Mutating a minibinder against an OLD protein-like TOPRIM domain

The target was an OLD protein-like TOPRIM domain-containing protein from Actinomadura luteofluorescens, or possibly one domain of it: MVANVGGKDNIALAHAVLTELGVPCYAVFDGDANCKAETLEENKRKNRLLVGYLGGVPEDFPVTKVHDSYAVAHEDLETYLRSEWPEWEDARRSLITDGRGVDGKNWATYRQAAVEAVLDPPAWLSDVISKVRDLCPDG

The starting binder was a 64-residue minibinder: RLEASISSDGSMLTITHHRKPIPILFDKVDNEESIAERLLIAYLVARELGLPDDDDDFSFRIVQ

This is the structural model for those sequences.
């Protein structure tokens, strides 16, 4: 039985198993800097443990950054998308207004917004995509 | 040739290209809605690889 002692332990465990099997992987996680006060200390502890495991310098709430083996969004991925990719958010809202999308966290709407966004993803997201692509074999 | 799957708790998104799995690891989700952003990442990676040629061709599986 595996004890789950902080949520982000699942990332470290999976990473360790995949590394032992020789399977390259990439970790993407939320820093949760926008968490509620009652979860503040737990989120700090989880971040420090995970970042330390992945070879970074432990921090309570890491800044938004792409590293060699992991990427972190300071708050969370949804907040990042809505604030840093306004063309995607504008497309998402237009889809909803036109009756072609659904408000909230909806995959089909999220995908179509990426199709209709007039600009490519911003730097952090494009760098995440590049890191993952670099792990894929040449086809 | 490119396949995507995501675990039911959202913690592992796997992109398989030419039979080679590339896992992307996330924290577990509190609810099913939270996987939409993760699936968006899978779509953007597929697009970077030149797949799908047509947006209607992208699909994914939820695995246990």
């Amino acid at each position: 039985m595996v004890a789950n002692v902080g949520g982000k332990d699942n990332i470290a465990l999976a990473h360790a198993v995949l590394t032992e099997l020789g399977v390259p992987c990439y970790a993407v996680f939320d820093g949760d800097a926008n968490c509620k006060a009652e979860t503040l200390e737990e989120n700090k502890r989880k971040n420090r443990l995970l970042v330390g495991y992945l070879g970074g310098v432990p921090e309570d709430f890491p800044v938004t950054k792409v590293h060699d083996s992991y990427a972190v969004a300071h708050e969370d991925l949804e907040t990042y998308l809505r604030s840093e990719w306004p063309e995607w958010e504008d497309a998402r809202r237009s889809l909803i207004t036109d009756g072609r999308g659904v408000d909230g966290k909806n995959w089909a709407t999220y995908r179509q917004a990426a199709v209709e966004a007039v600009l490519d993803p911003p730097a952090w997201l494009s760098d995440v995509i590049s890191k993952v692509r670099d792990l894929c074999p040449d086809g | 040739r490119l396949e995507a799957s995501i675990s039911s708790d959202g913690s592992m998104l796997t992109i398989t290209h030419h039979r080679k799995p590339i896992p992307i690891l996330f924290d577990k989700v509190d609810n099913e809605e939270s996987i939409a952003e993760r699936l968006l990442i899978a779509y953007l990676v597929a697009r970077e690889l030149g797949l799908p040629d047509d947006d209607d061709d992208f699909s994914f599986r939820i695995v246990q």

The site had two parts. The binder's third strand paired with a target strand through backbone hydrogen bonds to Y26 and V28. The binder's helix lay across a largely hydrophobic target surface that included L81, W85, W88, W107 and I129, with the charged K105 and R133 nearby.

All structures and binding outcomes here were predicted by computation, not measured in an experiment. Each design was made from, and compared with, the best one so far, called the reference.

The first design, R19->G, left the modelled interface about as good as before. Neither arginine nor glycine made steady contact with the target from this binder loop, which probably explains why the side chain could go at little cost. The starting binder remained the reference.

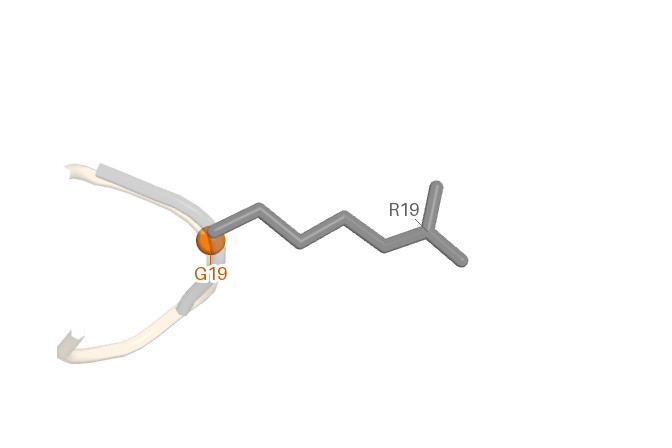
Binder mutation R19->G, old side chain in gray and new in orange, with no target residue (blue in the close-ups) near enough to draw. Dashes in these pictures mark polar contacts in a single prediction; the discussion ignores those that don't recur across predictions.

F26->L/D27->W was computed to be unfavorable. In the loop after the binder's third strand, leucine kept the phenylalanine's contact with target V28, while tryptophan added target G6 and I11 to the aspartate's G7 and K8. Nearby, binder L25 traded target L18 for I11, and binder K28 left target N10. The larger side chain may have disturbed its neighbors, but either mutation could have been responsible.

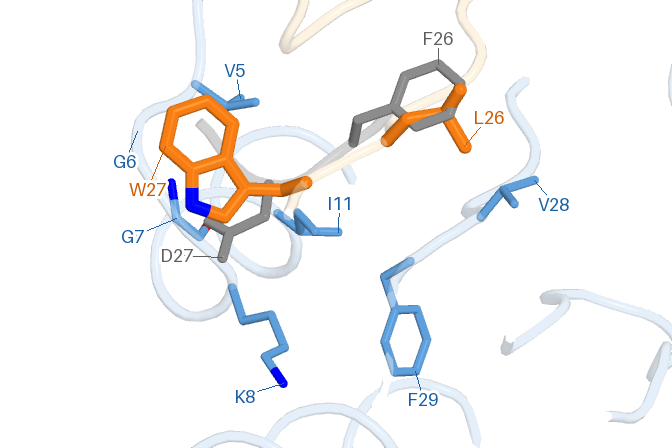
F26->L/D27->W beside target G6, G7, K8, I11 and V28.

With L44->R, the modelled interface deteriorated. Leucine on the binder's helix had sat among target W85, P121, L125 and I129, and arginine kept only P121 and I129. Binder F58 and F60 also came away from target W107. A charged group is costly to bury among hydrophobic residues, which is the likely reason.

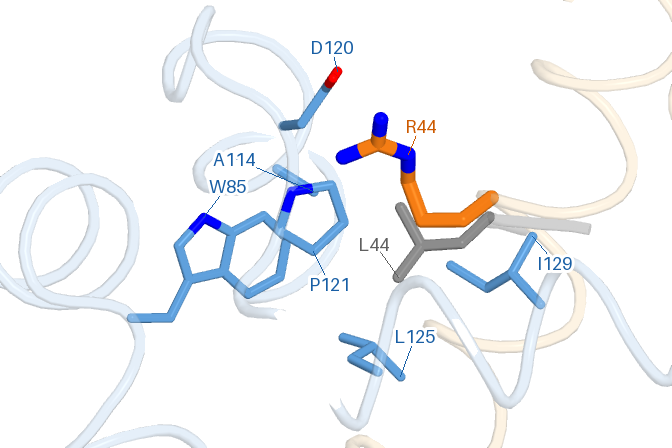
L44->R among target W85, P121, L125 and I129.

The pair E37->L/L44->W was computed to be strongly unfavorable. Leucine at binder helix position 37 gave up the glutamate's salt bridge to target K105 and its contacts with L77 and L81, though it reached W88. Tryptophan at 44 exchanged target L125 for A114. Lost charge pairing and excess bulk are both plausible causes.

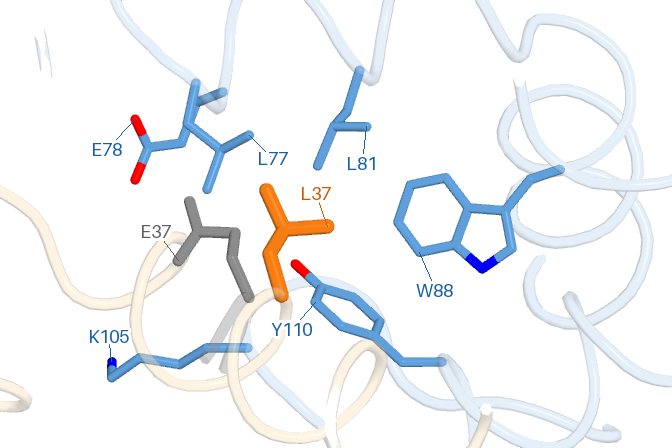
E37->L with target L77, E78, L81, W88, K105 and Y110.

L39->F/D55->N was computed to be neutral. Phenylalanine on the binder's helix rested against target W107, as leucine had. In a binder loop, asparagine formed a hydrogen bond to target R111, which the aspartate had only grazed, while binder E37 lost some packing against target K105. Neither mutation was kept.

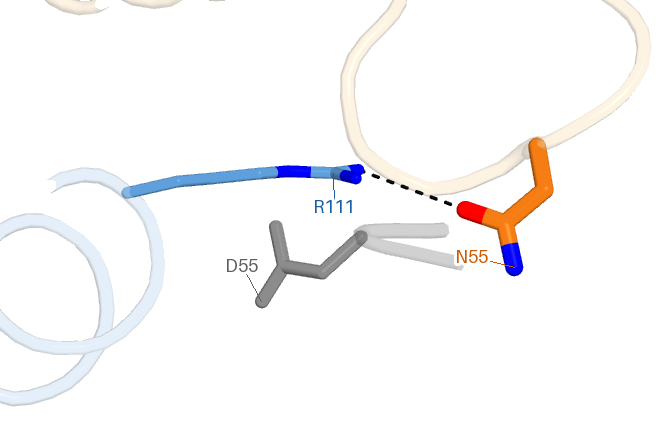
D55->N near target R111, with the old binder laid onto the new pose.

D27->L/E37->L made the modelled interface deteriorate. Binder residue 27 left target G7 and K8 for only a faint touch on I11 and V28. Leucine at 37 again had no salt bridge to target K105, and both it and binder L40 lost target L81. Trading acids for hydrophobic side chains apparently bought no useful packing.

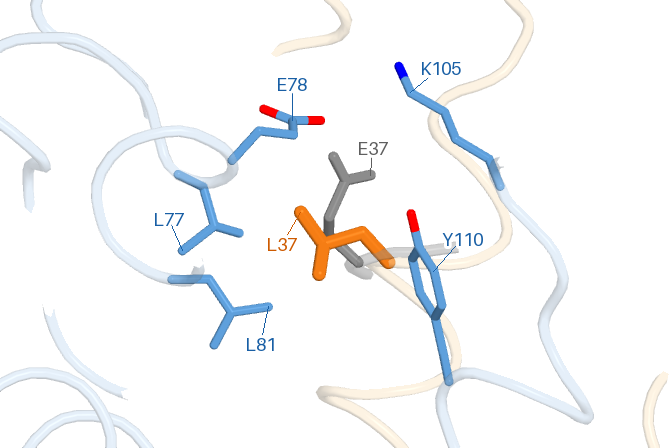
E37->L beside target L77, E78, L81, K105 and Y110.

After L40->Y/I41->M, the modelled interface deteriorated sharply. On the binder's helix, tyrosine kept target W88 but swapped L81 for W85 and A114. Methionine settled against target L125 and V128, where isoleucine had made little contact. Farther away, binder H18, K20 and K28 lost contacts, suggesting that the added bulk shifted how the binder sat.

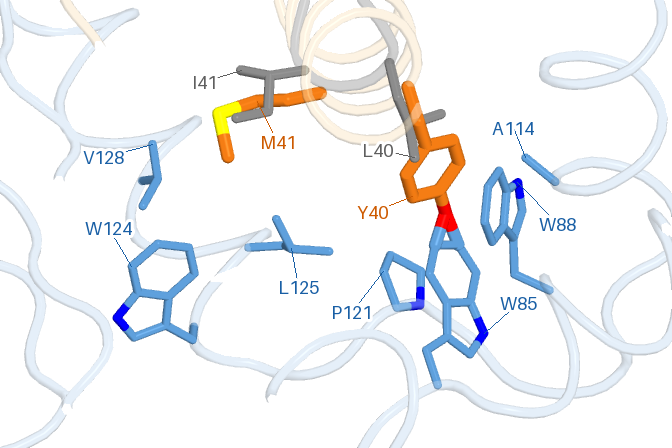
L40->Y/I41->M with target W85, W88, A114, L125 and V128.

K20->R made no appreciable difference to the modelled interface and was not carried forward. Arginine on the binder's third strand lay against target P137 just as lysine had, consistent with one long, positive side chain standing in for another.

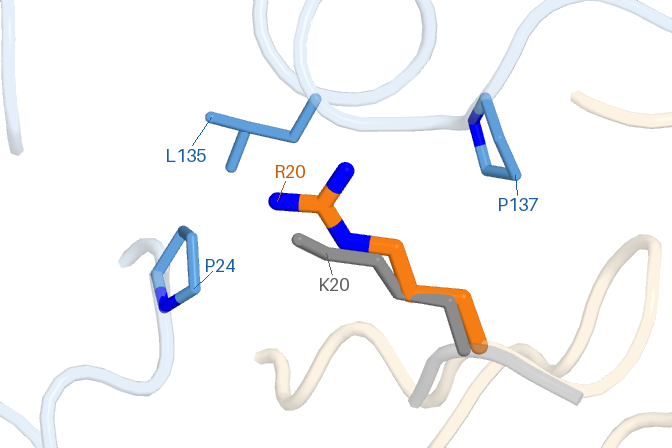
K20->R near target P24, L135 and P137.

I22->V/D55->P was computed to be favorable, and this design became the reference. The smaller valine on the binder's third strand kept isoleucine's contacts with target L135 and C136. Proline in the loop had no steady contact, where aspartate had brushed target R111. These contacts do not explain the gain. Proline may have stiffened the loop, but neither mutation was tried alone.

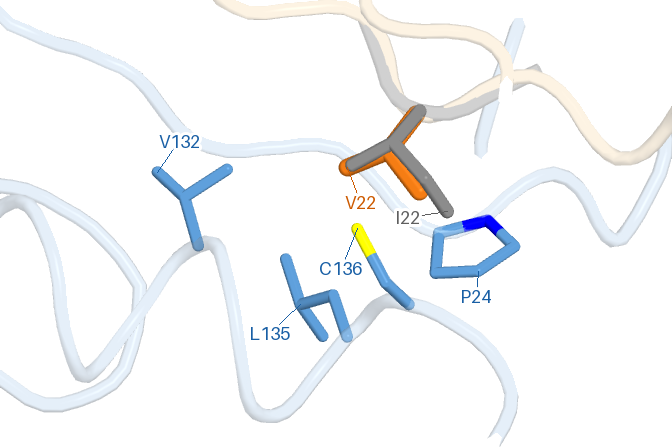
I22->V beside target P24, V132, L135 and C136.

With L25->F/K28->F, the modelled interface deteriorated relative to the new reference. Phenylalanine at binder position 25 preserved the strand pairing and leucine's contacts while adding target I11 and C25. The one at loop position 28 kept target N10 and added G6 and G7. Elsewhere, binder E48 lost its salt bridge to target R133. Touching more of the target evidently did not guarantee a better fit.

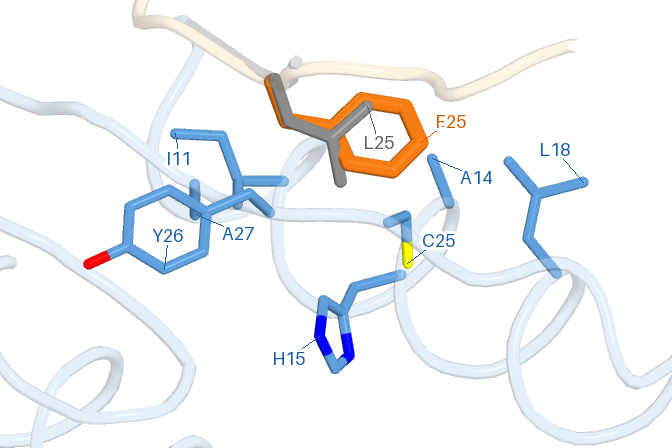
L25->F among target I11, A14, H15, L18, C25 and A27.

S11->T was computed to be unfavorable. Serine in this binder loop had only skimmed target N10, and threonine had no lasting contact. Binder H17 lost a hydrogen bond to the backbone of target P137, while binder P55 met target R111. The local contacts offer no clear explanation.

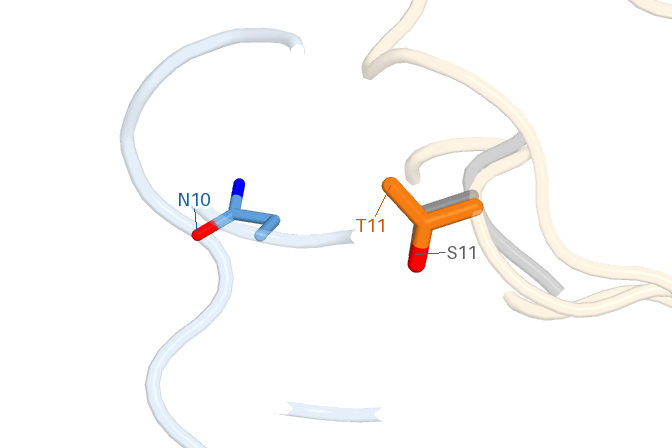
S11->T near target N10.

L39->I left the modelled interface essentially unchanged, so the reference stood. Isoleucine on the binder's helix leaned on target W107, as leucine and phenylalanine had. That tryptophan seemed to accept hydrophobic partners of several shapes.

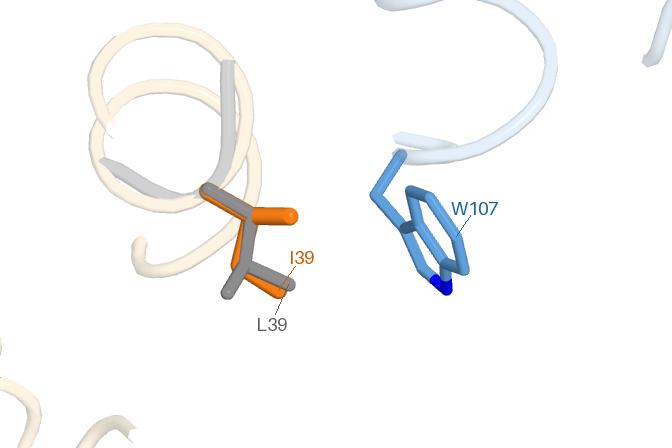
L39->I against target W107.

The mutation L40->H was computed to be unfavorable. Leucine had fitted against target L81 and W88. Histidine hydrogen-bonded to W88 and reached Y110 but left L81, and binder L44 lost target P121. The new hydrogen bond probably could not pay for placing a polar ring in a hydrophobic spot.

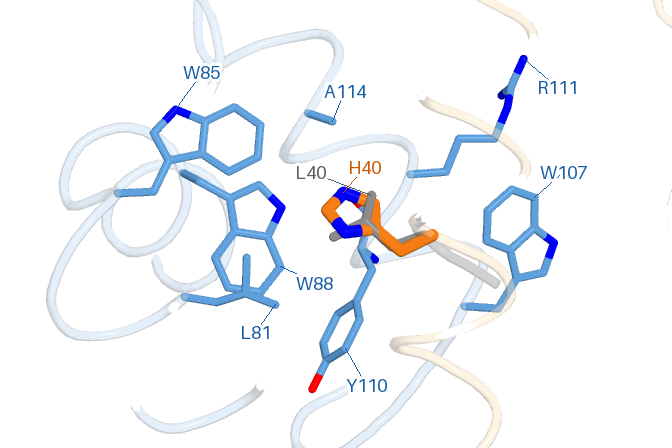
L40->H among target L81, W85, W88 and Y110.

I24->M/E37->I caused a large deterioration of the modelled interface. Methionine on the binder's strand kept target V132 but lost V28. Isoleucine at 37 added target E78 and L81 at the expense of the K105 salt bridge. Binder H17, H18 and K20 also lost contacts with the target's C-terminal tail. Poorer strand packing and the missing charge may both have contributed.

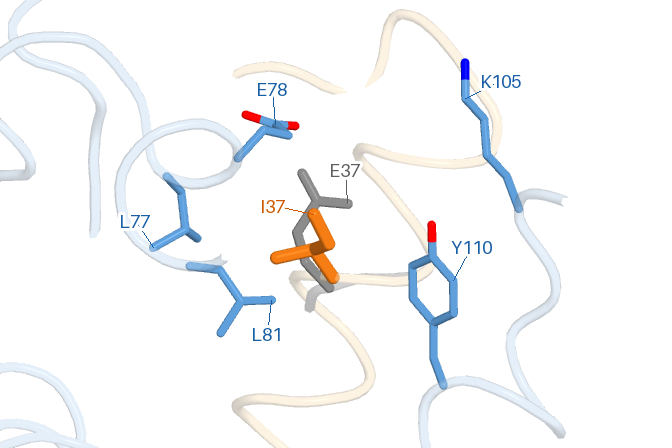
E37->I with target L77, E78, L81, K105 and Y110.

K20->V was computed to be unfavorable. Lysine had reached target P137, whereas valine only just met C136. Binder H17, H18 and L49 lost contacts with the same tail, although binder S11 and M12 gained some around target N10. Since arginine had been tolerated here, the position probably needed length, positive charge or both.

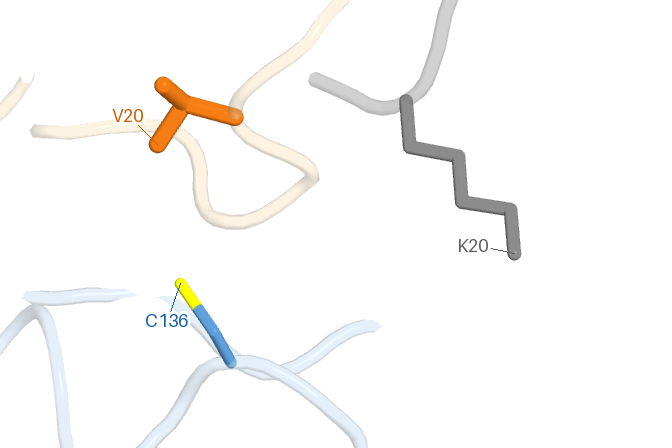
K20->V near target C136, with the old binder laid onto the new pose.

L25->Q/L40->E was computed to be highly unfavorable. The binder could no longer be placed reliably on the target, so no new contacts could be read. The leucines had lain against target A14, H15, L18 and A27 from the strand, and L81 and W88 from the helix. Making both polar probably undermined both parts of the interface at once.

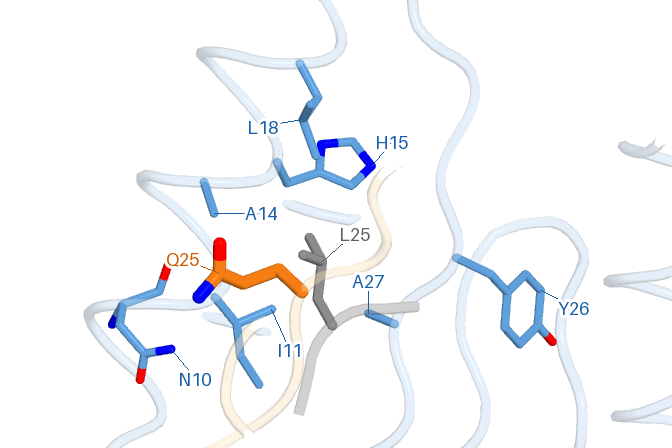
L25->Q laid onto the earlier design's pose, near target A14, H15, L18 and A27.

With R47->I, the modelled interface held about level, and the reference was retained. Arginine on the binder's helix had hydrogen-bonded to the backbone of target A114, while isoleucine made only glancing contact with target L119. That hydrogen bond appeared dispensable.

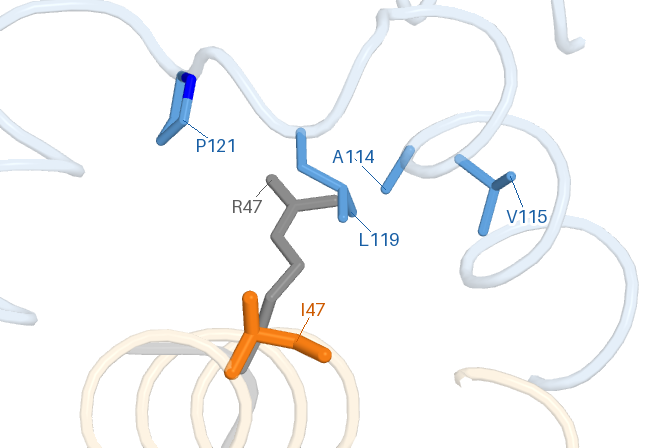
R47->I near target A114, V115, L119 and P121.

With P23->V, the modelled interface improved, and the mutation was kept. Like proline, valine on the binder's third strand touched target L18 and paired with the backbone of Y26. It lost contact with target V23 and C25 but added a backbone hydrogen bond to target P24. Proline lacks a backbone NH, while valine has one and suits strands, so extended pairing is the likely explanation. Binder M12, V22 and L25 also gained contacts with target L18, P24 and C25, respectively, though binder E48 lost its salt bridge to target R133.

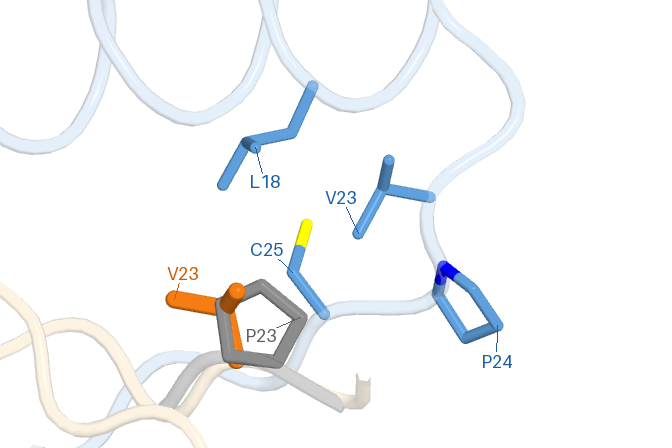
Binder P23->V beside target L18, V23, P24 and C25.

The best design overall carried I22->V/P23->V/D55->P. Its interface was confidently predicted and computed to be far more favorable than the starting one. Its sequence was: RLEASISSDGSMLTITHHRKPVVILFDKVDNEESIAERLLIAYLVARELGLPDDPDDFSFRIVQ

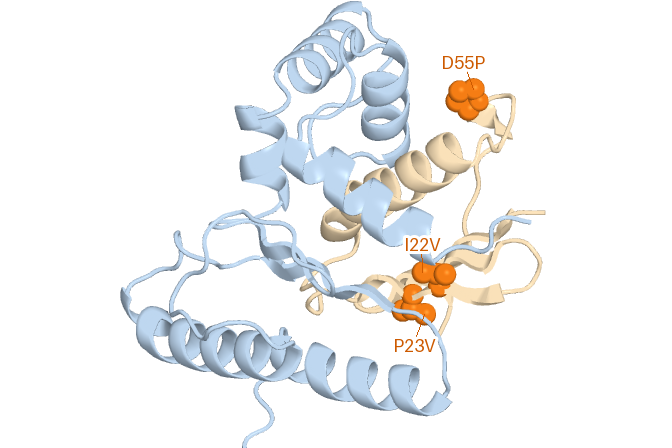
The final complex, with the target in pale blue, the binder in pale orange and the side chains changed by I22->V/P23->V/D55->P as orange spheres.

Taken together, the predictions favored a binder that paired a strand with the target's P24 to V28 stretch and laid a hydrophobic helix face alongside. On the binder's strand, they favored valine over proline at 23, with I24 and L25 supplying aliphatic packing, and lysine or arginine at 20 to reach target P137. Valine at 22 and proline at 55 helped as a pair, with their separate shares unknown.

On the binder's helix, the predictions favored leucine at 40 and 44, facing target L81, W85, W88 and I129. Glutamate at 37, opposite target K105, looked worth keeping, since every design that replaced it did worse, although each also carried another mutation. Binder position 39 accepted several hydrophobic side chains against target W107, and 47 did not need its arginine.

The predictions argued against polar or charged residues at binder positions 40 and 44, valine at 20 and threonine at 11. Large aromatics at 25, 27, 28, 40 and 44 also fared poorly despite making new contacts, though they were only tested in double mutants. The modelled site favored a well-paired backbone and moderately sized hydrophobic side chains over added bulk.